Target, a YolD-like family protein from Bacillaceae: MKDRGIMKWMPAFIQPEQMKMMKEAQADYYKLEKPVLDEHEIEEINSTILEAIEFTQEVTVTYFENGSFKPCMGYIHFLDQYNKHIRVMDKFEEVHRIKFEDIINVQII

Starting antibody Fv: VH: EVQLVESGGGLVQPGGSLRLSCAASGFTISKYRMNWVRQAPGKGLEWVGFIRSEIFGSTTEYSTSVKGRFTISRDNSKNTLYLQMNSLRAEDTAVYYCARGMDPKLIEFWGQGTLVTVSS VL: DIQMTQSPSSLSASVGDRVTITCRASSSVKVLHWYQQKPGKAPKLLIYDADTLLSGVPSRFSGSGSGTDYTLTISSLQPEDFATYYCQQAGPNSATFGQGTKLEIK

Backbone model:
């Protein structure tokens, strides 16, 4: 499948097969239920990520890991569409790799 | 398949003007940061400038070597990027590439280039 | 503009040699990429964000660095690695390439 651009990077860039995989992974967890995001929620996350990268804005990324929700605060250092994650650099200059499929919310501070 | 095809290069006299075109296919040009990069014969790559995607207002940025003389624009209905070059100088002689950016941090796909020669 | 200075400007090496190319920025940069360009061809991305190898690029290529100092290493030089190599910084308002390093195979 061809890369169709900035909208494509985000969950809207997540190809239909990847979208299906994310939904199936969410159903496999029982500690806390991983939310199933609708298309509008995914589109908002995509737009927010792109804006934060473009204008170098600090964000809080909420992601699902090991049955719980976790925050990550920092700057989105890089969007890796090839390996399907974002790289967030925190205030200690540590880089956190958060898979697209695990992102629940992104909020610009 | 993503393709970028530059055209409009040629011989132009110093002080002259030339407009380069870059026809895009396989993607919607207005949704990406689009770059111009040039390479003088036997020299290295030099970034010329970019235009941001439409959602960020299609704003432009230029290298200091061309700022005020070159203008980047695009025609979304033709899916085509342009470089308007004015007040051309001999040092502007180069192969000009258009290139798609995935975000402000990566230049991913390149065209084949078009040669501009500025000579008397 | 941020200036990117590569060292060396050119070098000759033998097949099997370990080759290191450096890139120094005039001020700290956050994102740096490496490209390979063969004569008559457009540049080709090798490594993005300092150390991440693009799929399909041989594992003999590696990158490292941060801030102002970055390196590209070829662990065992092959005949097909004859090319010019460029680093490129990427910022919110600019992109800047190094002047290039021409690698010749003896």
């Amino acid at each position: 499948m061809k890369d169709r651009g900035i909208m494509k990077w985000m969950p809207a860039f997540i190809q239909p097969e990847q979208m299906k995989m994310m939904k199936e992974a969410q159903a496999d967890y029982y500690k806390l239920e991983k939310p199933v995001l609708d298309e509008h929620e995914i589109e908002e996350i995509n737009s927010t990520i792109l804006e934060a990268i473009e204008f170098t804005q600090e964000v809080t990324v909420t992601y699902f890991e090991n049955g719980s929700f976790k925050p990550c605060m920092g700057y989105i250092h890089f969007l890796d569409q090839y390996n399907k994650h974002i790289r967030v650099m925190d205030k200690f200059e540590e880089v956190h790799r958060i898979k697209f499929e695990d992102i629940i919310n992104v909020q610009i501070i | 398949e993503v393709q970028l095809v530059e055209s409009g290069g040629g011989l132009v006299q110093p002080g002259g003007s030339l407009r380069l075109s870059c026809a895009a296919s396989g993607f919607t040009i207005s949704k990406y940061r689009m770059n111009w990069v040039r390479q003088a014969p036997g020299k290295g790559l030099e970034w010329v400038g970019f235009i941001r995607s439409e959602i960020f207002g299609s704003t432009t940025e230029y290298s200091t070597s061309v700022k005020g003389r070159f203008t980047i624009s695009r025609d979304n209905s033709k899916n085509t990027l342009y470089l308007q070059m004015n007040s051309l100088r001999a040092e502007d002689t180069a192969v000009y590439y258009c290139a798609r950016g995935m975000d402000p941090k990566l230049i991913e796909f390149w065209g084949q280039g078009t040669l501009v020669t500025v000579s008397s | 503009d941020i200036q990117m200075t590569q060292s060396p400007s050119s070098l000759s090496a033998s097949v099997g040699d370990r080759v290191t190319i450096t890139c120094r920025a005039s001020s700290s940069v956050k994102v740096l990429h490496w490209y390979q360009q063969k004569p008559g061809k457009a540049p080709k991305l090798l490594i993005y964000d300092a150390d991440t190898l693009l799929s399909g690029v041989p594992s003999r290529f590696s990158g490292s660095g941060s801030g102002t100092d970055y390196t590209l290493t070829i662990s065992s030089l092959q005949p097909e690695d004859f090319a010019t190599y460029y680093c490129q910084q990427a910022g919110p308002n600019s992109a800047t390439f190094g002047q290039g390093t021409k690698l010749e195979i003896k």

The site spans a helical face (S47, L50, E51, I53, E54, F55), strand residues I76 to D80 and R87, and loop residues T56, Q81, Y82 and N83. Numbering is sequential along each chain. Antibody residues are marked heavy or light, and unmarked residues belong to the target. Every structure and binding outcome here is a computational prediction, not a measurement. Each design is compared with the parent, the best design up to that point.

The first design is heavy F56H/E108Y with light D49V. Heavy F56 rests on L50, E51, E54 and F55, heavy E108 hydrogen-bonds to Y82, and light D49 engages H77, F78 and R87. Predicted affinity is lower. In a shifted pose, the histidine keeps the helical contacts, but the tyrosine has no steady partner and the valine touches only H77. Losing the Y82 and H77 hydrogen bonds and the R87 salt bridge may explain the drop.

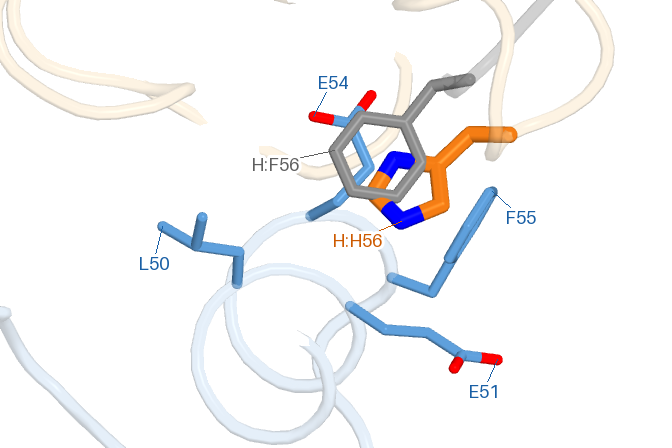
Heavy F56H beside L50, E51, E54 and F55, with the old side chain gray, the new one orange and target residues blue. These views use one predicted model apiece and draw its polar contacts as dashes; the discussion ignores those that don't recur across predictions.

Heavy I107F replaces a CDR-H3 residue with no steady target contact. It is predicted to be beneficial and becomes the parent. The phenylalanine makes no steady contact either, but heavy R52 gains F55, heavy D103 gains F78, and heavy K105 hydrogen-bonds to T56. The effect is probably indirect, perhaps through the shape of the loop.

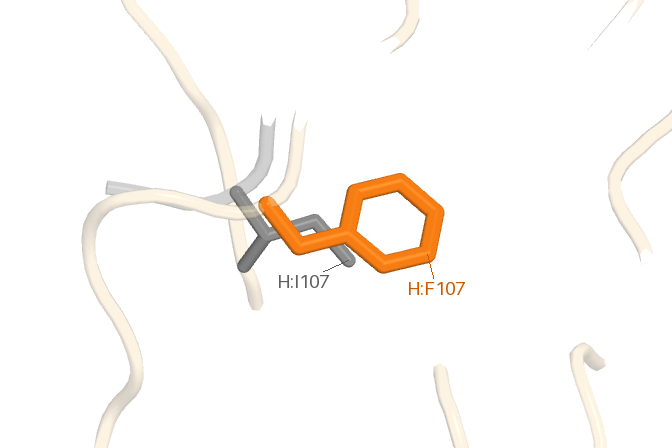
Heavy I107F, with no target residue close enough to draw.

Next is heavy R52N/D103L with light K30S. Heavy R52 forms a salt bridge with E54, heavy D103 hydrogen-bonds to the L79 backbone, and the light K30 backbone bonds to H77. The design ranks far lower, and no reliable pose emerges. Asparagine lacks the charge to pair with E54 and a leucine side chain cannot hydrogen-bond, so either could contribute.

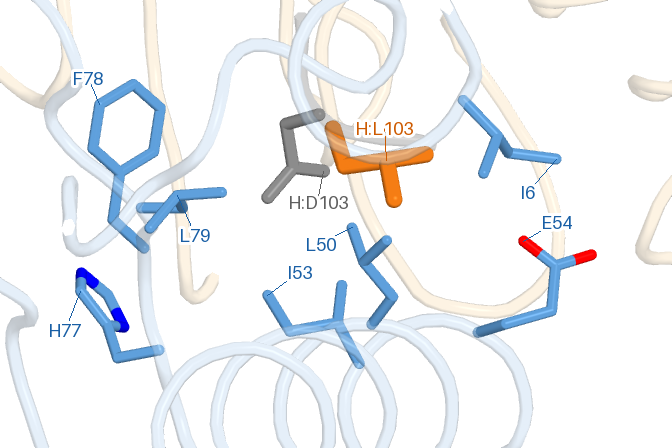
Heavy D103L with I6, L50, I53, E54, H77, F78 and L79.

Light V31T/D49Q/P92I changes a valine grazing H77 and F78, the aspartate paired with R87, and a proline lying against F55. This is a much poorer predicted binder. The antibody sits differently, with light Q49 brushing V95 and R97, light I92 against F92, and light T31 without a steady partner. Removing the charge opposite R87 may release the original pose.

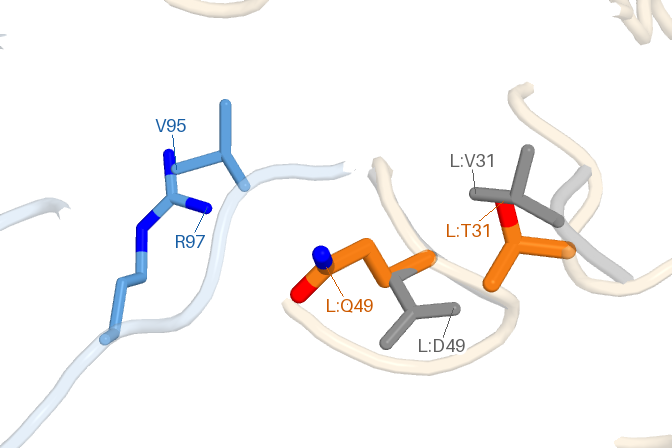
Light D49Q and V31T near V95 and R97, with the old binder laid onto the new pose.

In heavy Y32T/R100H with light Y48T, neither heavy residue has a steady contact in the parent, while light Y48, a framework residue, covers F78, D80 and Y82 and hydrogen-bonds to D80. The combination is predicted to destabilize the complex. The heavy positions stay unengaged, and light T48 retains only F78. Threonine is probably too short to reach D80.

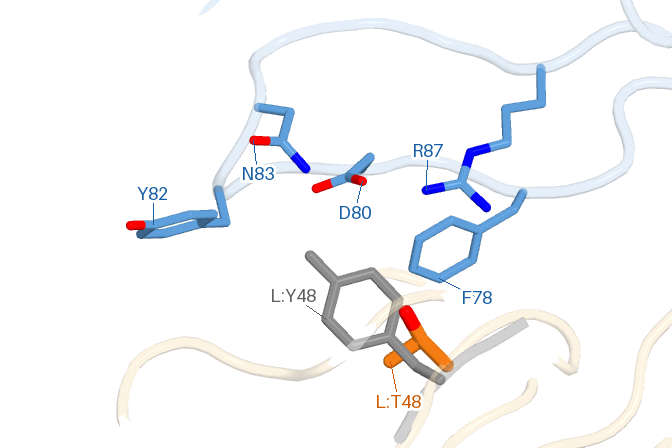
Light Y48T with F78, D80, Y82, N83 and R87.

Heavy M102Y with light V31T/Y48R alters the same tyrosine, the valine near H77 and F78, and a methionine touching F78, D80, Q81 and Y82. Predicted affinity is higher, and all three substitutions carry forward. Light R48 keeps F78 and forms a salt bridge with D80, heavy Y102 lies against L79 and Q81, and light T31 grazes H77. The new charge pair is a plausible reason, though no substitution is tested alone.

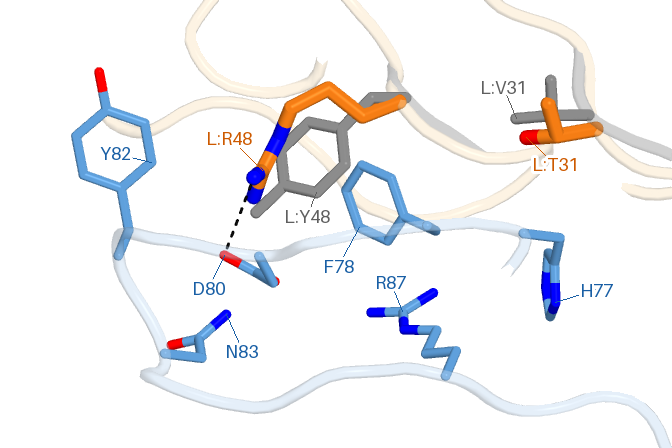
Light Y48R and V31T with H77, F78, D80, Y82, N83 and R87.

Heavy R33L/F109M with light P92S follows. Heavy R33 holds E54 by a salt bridge and a backbone hydrogen bond, heavy F109 just reaches Y82, and light P92 touches F55. The result is predicted to be strongly deleterious, and the model cannot place the antibody with confidence. Leucine cannot supply the charge that E54 pairs with, and serine offers F55 little nonpolar surface. Both may matter.

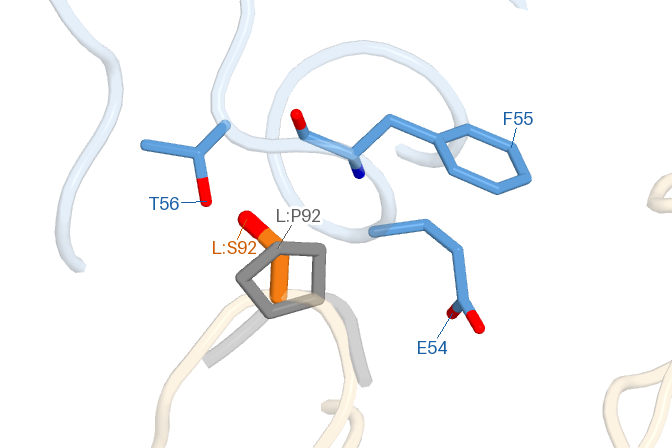
Light P92S near E54, F55 and T56, with the variant laid onto the earlier pose.

Heavy K105R/F109M with light R48K exchanges two basic residues and the phenylalanine near Y82. Heavy K105 touches I53 and E54 and hydrogen-bonds to T56 and the I53 backbone, while light R48 pairs with D80. The design ranks lower. Heavy R105 bonds instead to the I76 and H77 backbones, and light K48 preserves the salt bridge. Heavy M109 and E108 both lose Y82, which may be the cost.

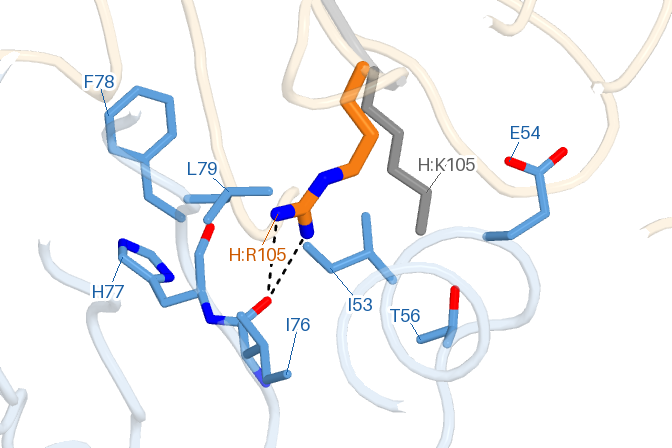
Heavy K105R with I53, E54, T56 and I76 to L79.

Heavy K105E/L106F with light T52E changes that lysine again, along with a leucine against F78 and a threonine hydrogen-bonded to R87. Predicted affinity is far lower. In a different pose, heavy F106 only grazes R87. Light E52 pairs with R87 and R97 but sits close to D80, and heavy E105 lies near E94. Adding acids opposite an already acidic surface probably brings repulsion that the salt bridges cannot offset.

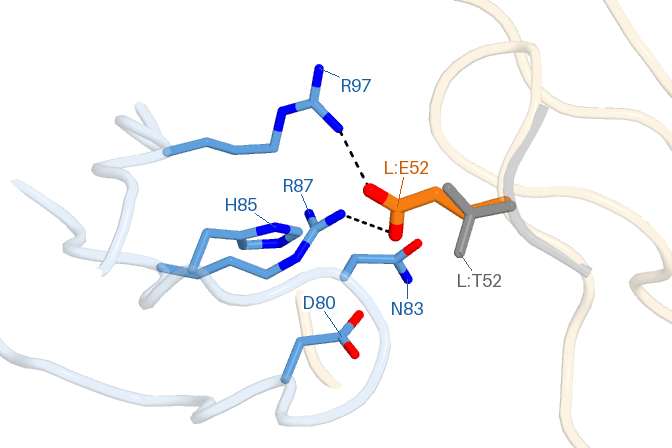
Light T52E with D80, N83, H85, R87 and R97, with the old binder laid onto the new pose.

Heavy K105R with light L54Q/P92I replaces the lysine at I53, E54 and T56, a leucine against Y82, and the proline against F55. This is a better predicted binder and becomes the parent. Heavy R105 touches I53 and bonds to the H77 backbone, light Q54 adds a hydrogen bond to Y82, and light I92 covers both F55 and T56. Heavy K105R and light P92I also appear in lower-ranked designs, so their context seems to matter, and the gain cannot be assigned to one substitution.

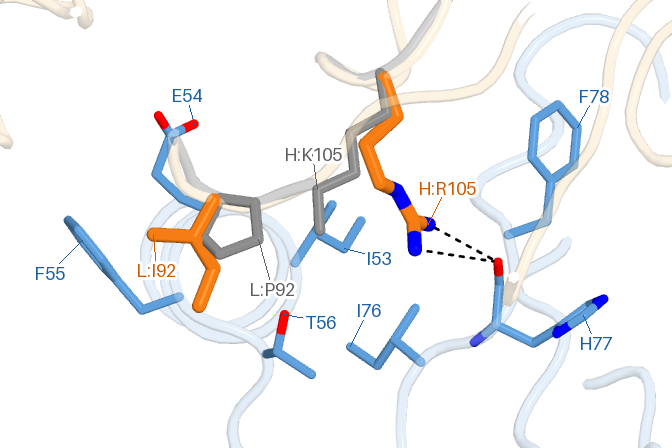
Heavy K105R and light P92I with I53 to T56 and I76 to F78, with the old binder laid onto the new pose.

Heavy R52Y/D103Y with light D49L removes partners of E54, the L79 backbone and R87, respectively. It ranks far lower and yields no dependable pose. Two salt bridges become impossible at once, and a bulky tyrosine may not fit where heavy D103 sits among I53, F78 and L79.

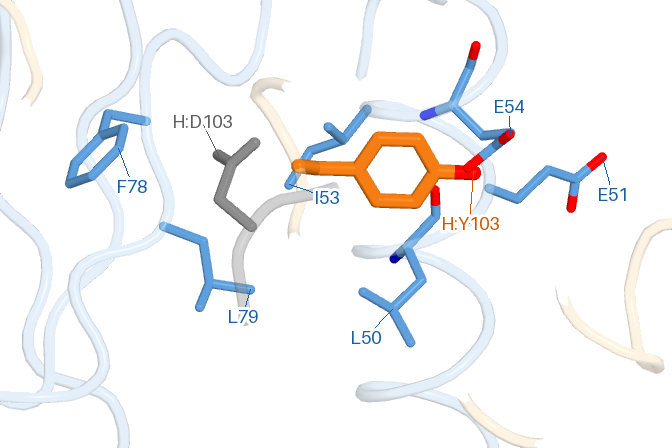
Heavy D103Y with L50, E51, I53, E54, F78 and L79, with the variant laid onto the earlier pose.

Heavy F56I/D103S/R105K changes the ring on the helix, the aspartate at L79 and the arginine at H77. It is predicted to destabilize the complex greatly, leaving the pose uncertain. Lysine serves at heavy 105 in earlier parents, so suspicion falls more on losing the flat ring or the carboxylate.

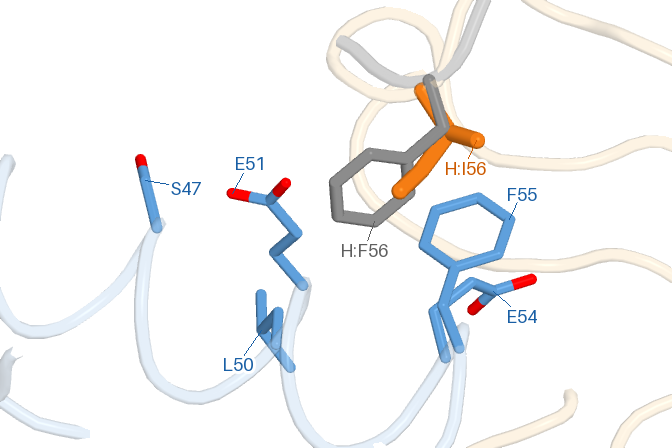
Heavy F56I with S47, L50, E51, E54 and F55, with the variant laid onto the earlier pose.

In heavy K31G/R105Y with light R48V, heavy K31 starts without a steady contact, heavy R105 touches I53 and H77, and light R48 engages F78, D80 and Y82. Predicted affinity is much lower. The pose shifts, neither new heavy residue makes a steady contact, and light V48 keeps only F78. Like threonine, valine leaves D80 without its partner, which probably adds to the loss of the H77 backbone bond.

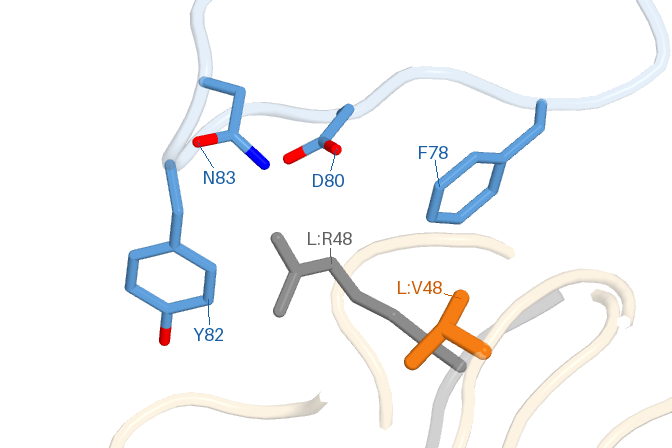
Light R48V with F78, D80, Y82 and N83.

Heavy D103G removes a side chain that packs against I53, F78 and L79 and bonds to the L79 backbone. On its own, it is predicted to be strongly deleterious. Glycine merely brushes L50 and I53, and neighboring heavy Y102 loses Q81 and Y82. The aspartate likely anchors CDR-H3 to the strand, consistent with the poor ranks of the designs carrying leucine, tyrosine or serine here.

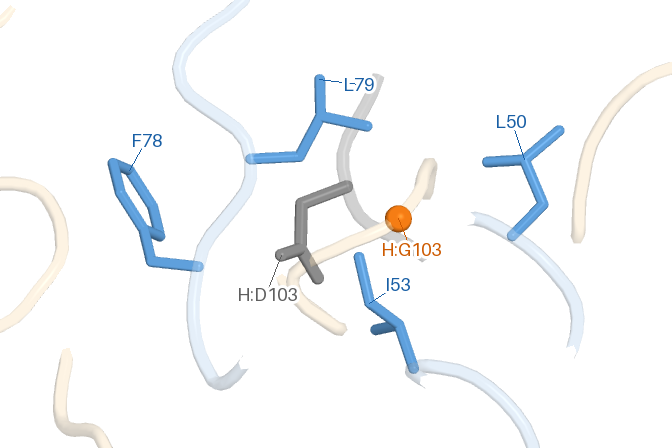
Heavy D103G with L50, I53, F78 and L79.

Light T31N changes a residue packed against H77 and F78. The design is a far poorer predicted binder, with no trustworthy pose to show why. Valine and threonine both serve here in parents, so a compact, beta-branched side chain may suit these rings better than an amide.

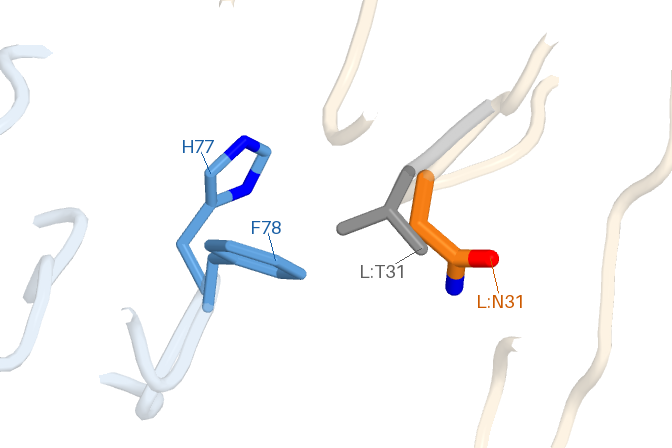
Light T31N near H77 and F78, with the variant laid onto the earlier pose.

Light D49F replaces the aspartate that hydrogen-bonds to H77, touches F78 and pairs with R87. It ranks far lower. The phenylalanine keeps only F78, and heavy D103 loses its bond to L79. This single substitution suggests that ring packing cannot replace the polar contacts, in line with the valine, glutamine and leucine designs.

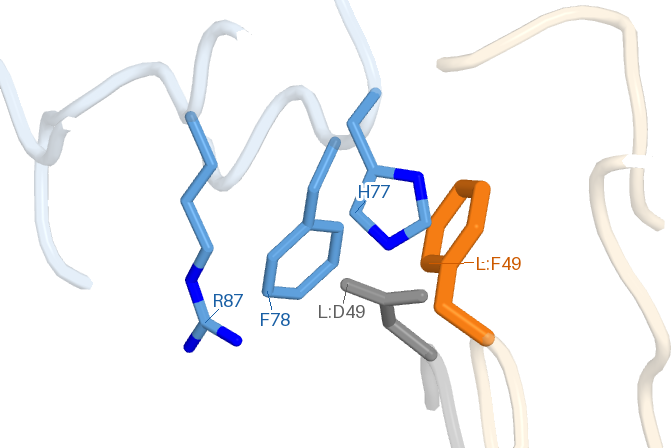
Light D49F with H77, F78 and R87.

The best design carries heavy M102Y/K105R/I107F and light V31T/Y48R/L54Q/P92I. Its predicted affinity is far higher than that of the start, and its interface is modelled with confidence.

Best design: VH: EVQLVESGGGLVQPGGSLRLSCAASGFTISKYRMNWVRQAPGKGLEWVGFIRSEIFGSTTEYSTSVKGRFTISRDNSKNTLYLQMNSLRAEDTAVYYCARGYDPRLFEFWGQGTLVTVSS VL: DIQMTQSPSSLSASVGDRVTITCRASSSVKTLHWYQQKPGKAPKLLIRDADTLQSGVPSRFSGSGSGTDYTLTISSLQPEDFATYYCQQAGINSATFGQGTKLEIK

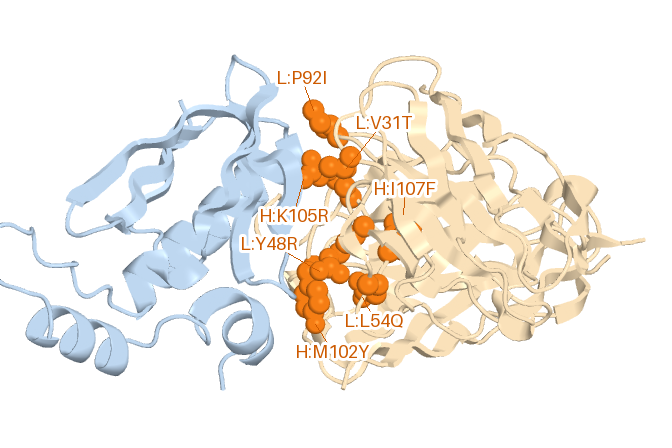
The final complex, with the target pale blue, the binder pale orange and side chains that differ from the start as orange spheres.

The predictions favor a binder that matches this target's charges while covering its aromatic residues. The clearest evidence, from single substitutions, supports aspartate at light 49 for H77 and R87, aspartate at heavy 103 for the L79 backbone, threonine over asparagine at light 31, and phenylalanine at heavy 107, which seems to act indirectly.

Combined substitutions suggest the rest. Arginines at heavy 33 and 52 suit E54, arginine at light 48 suits D80, and a long basic side chain at heavy 105 supplies backbone hydrogen bonds. Heavy F56 and light I92 cover F55, heavy L106 packs against F78, and heavy Y102, heavy E108 and light Q54 surround Y82. The predictions disfavor trading the charged anchors for neutral residues, shortening light 48, and placing new acids near the target's own.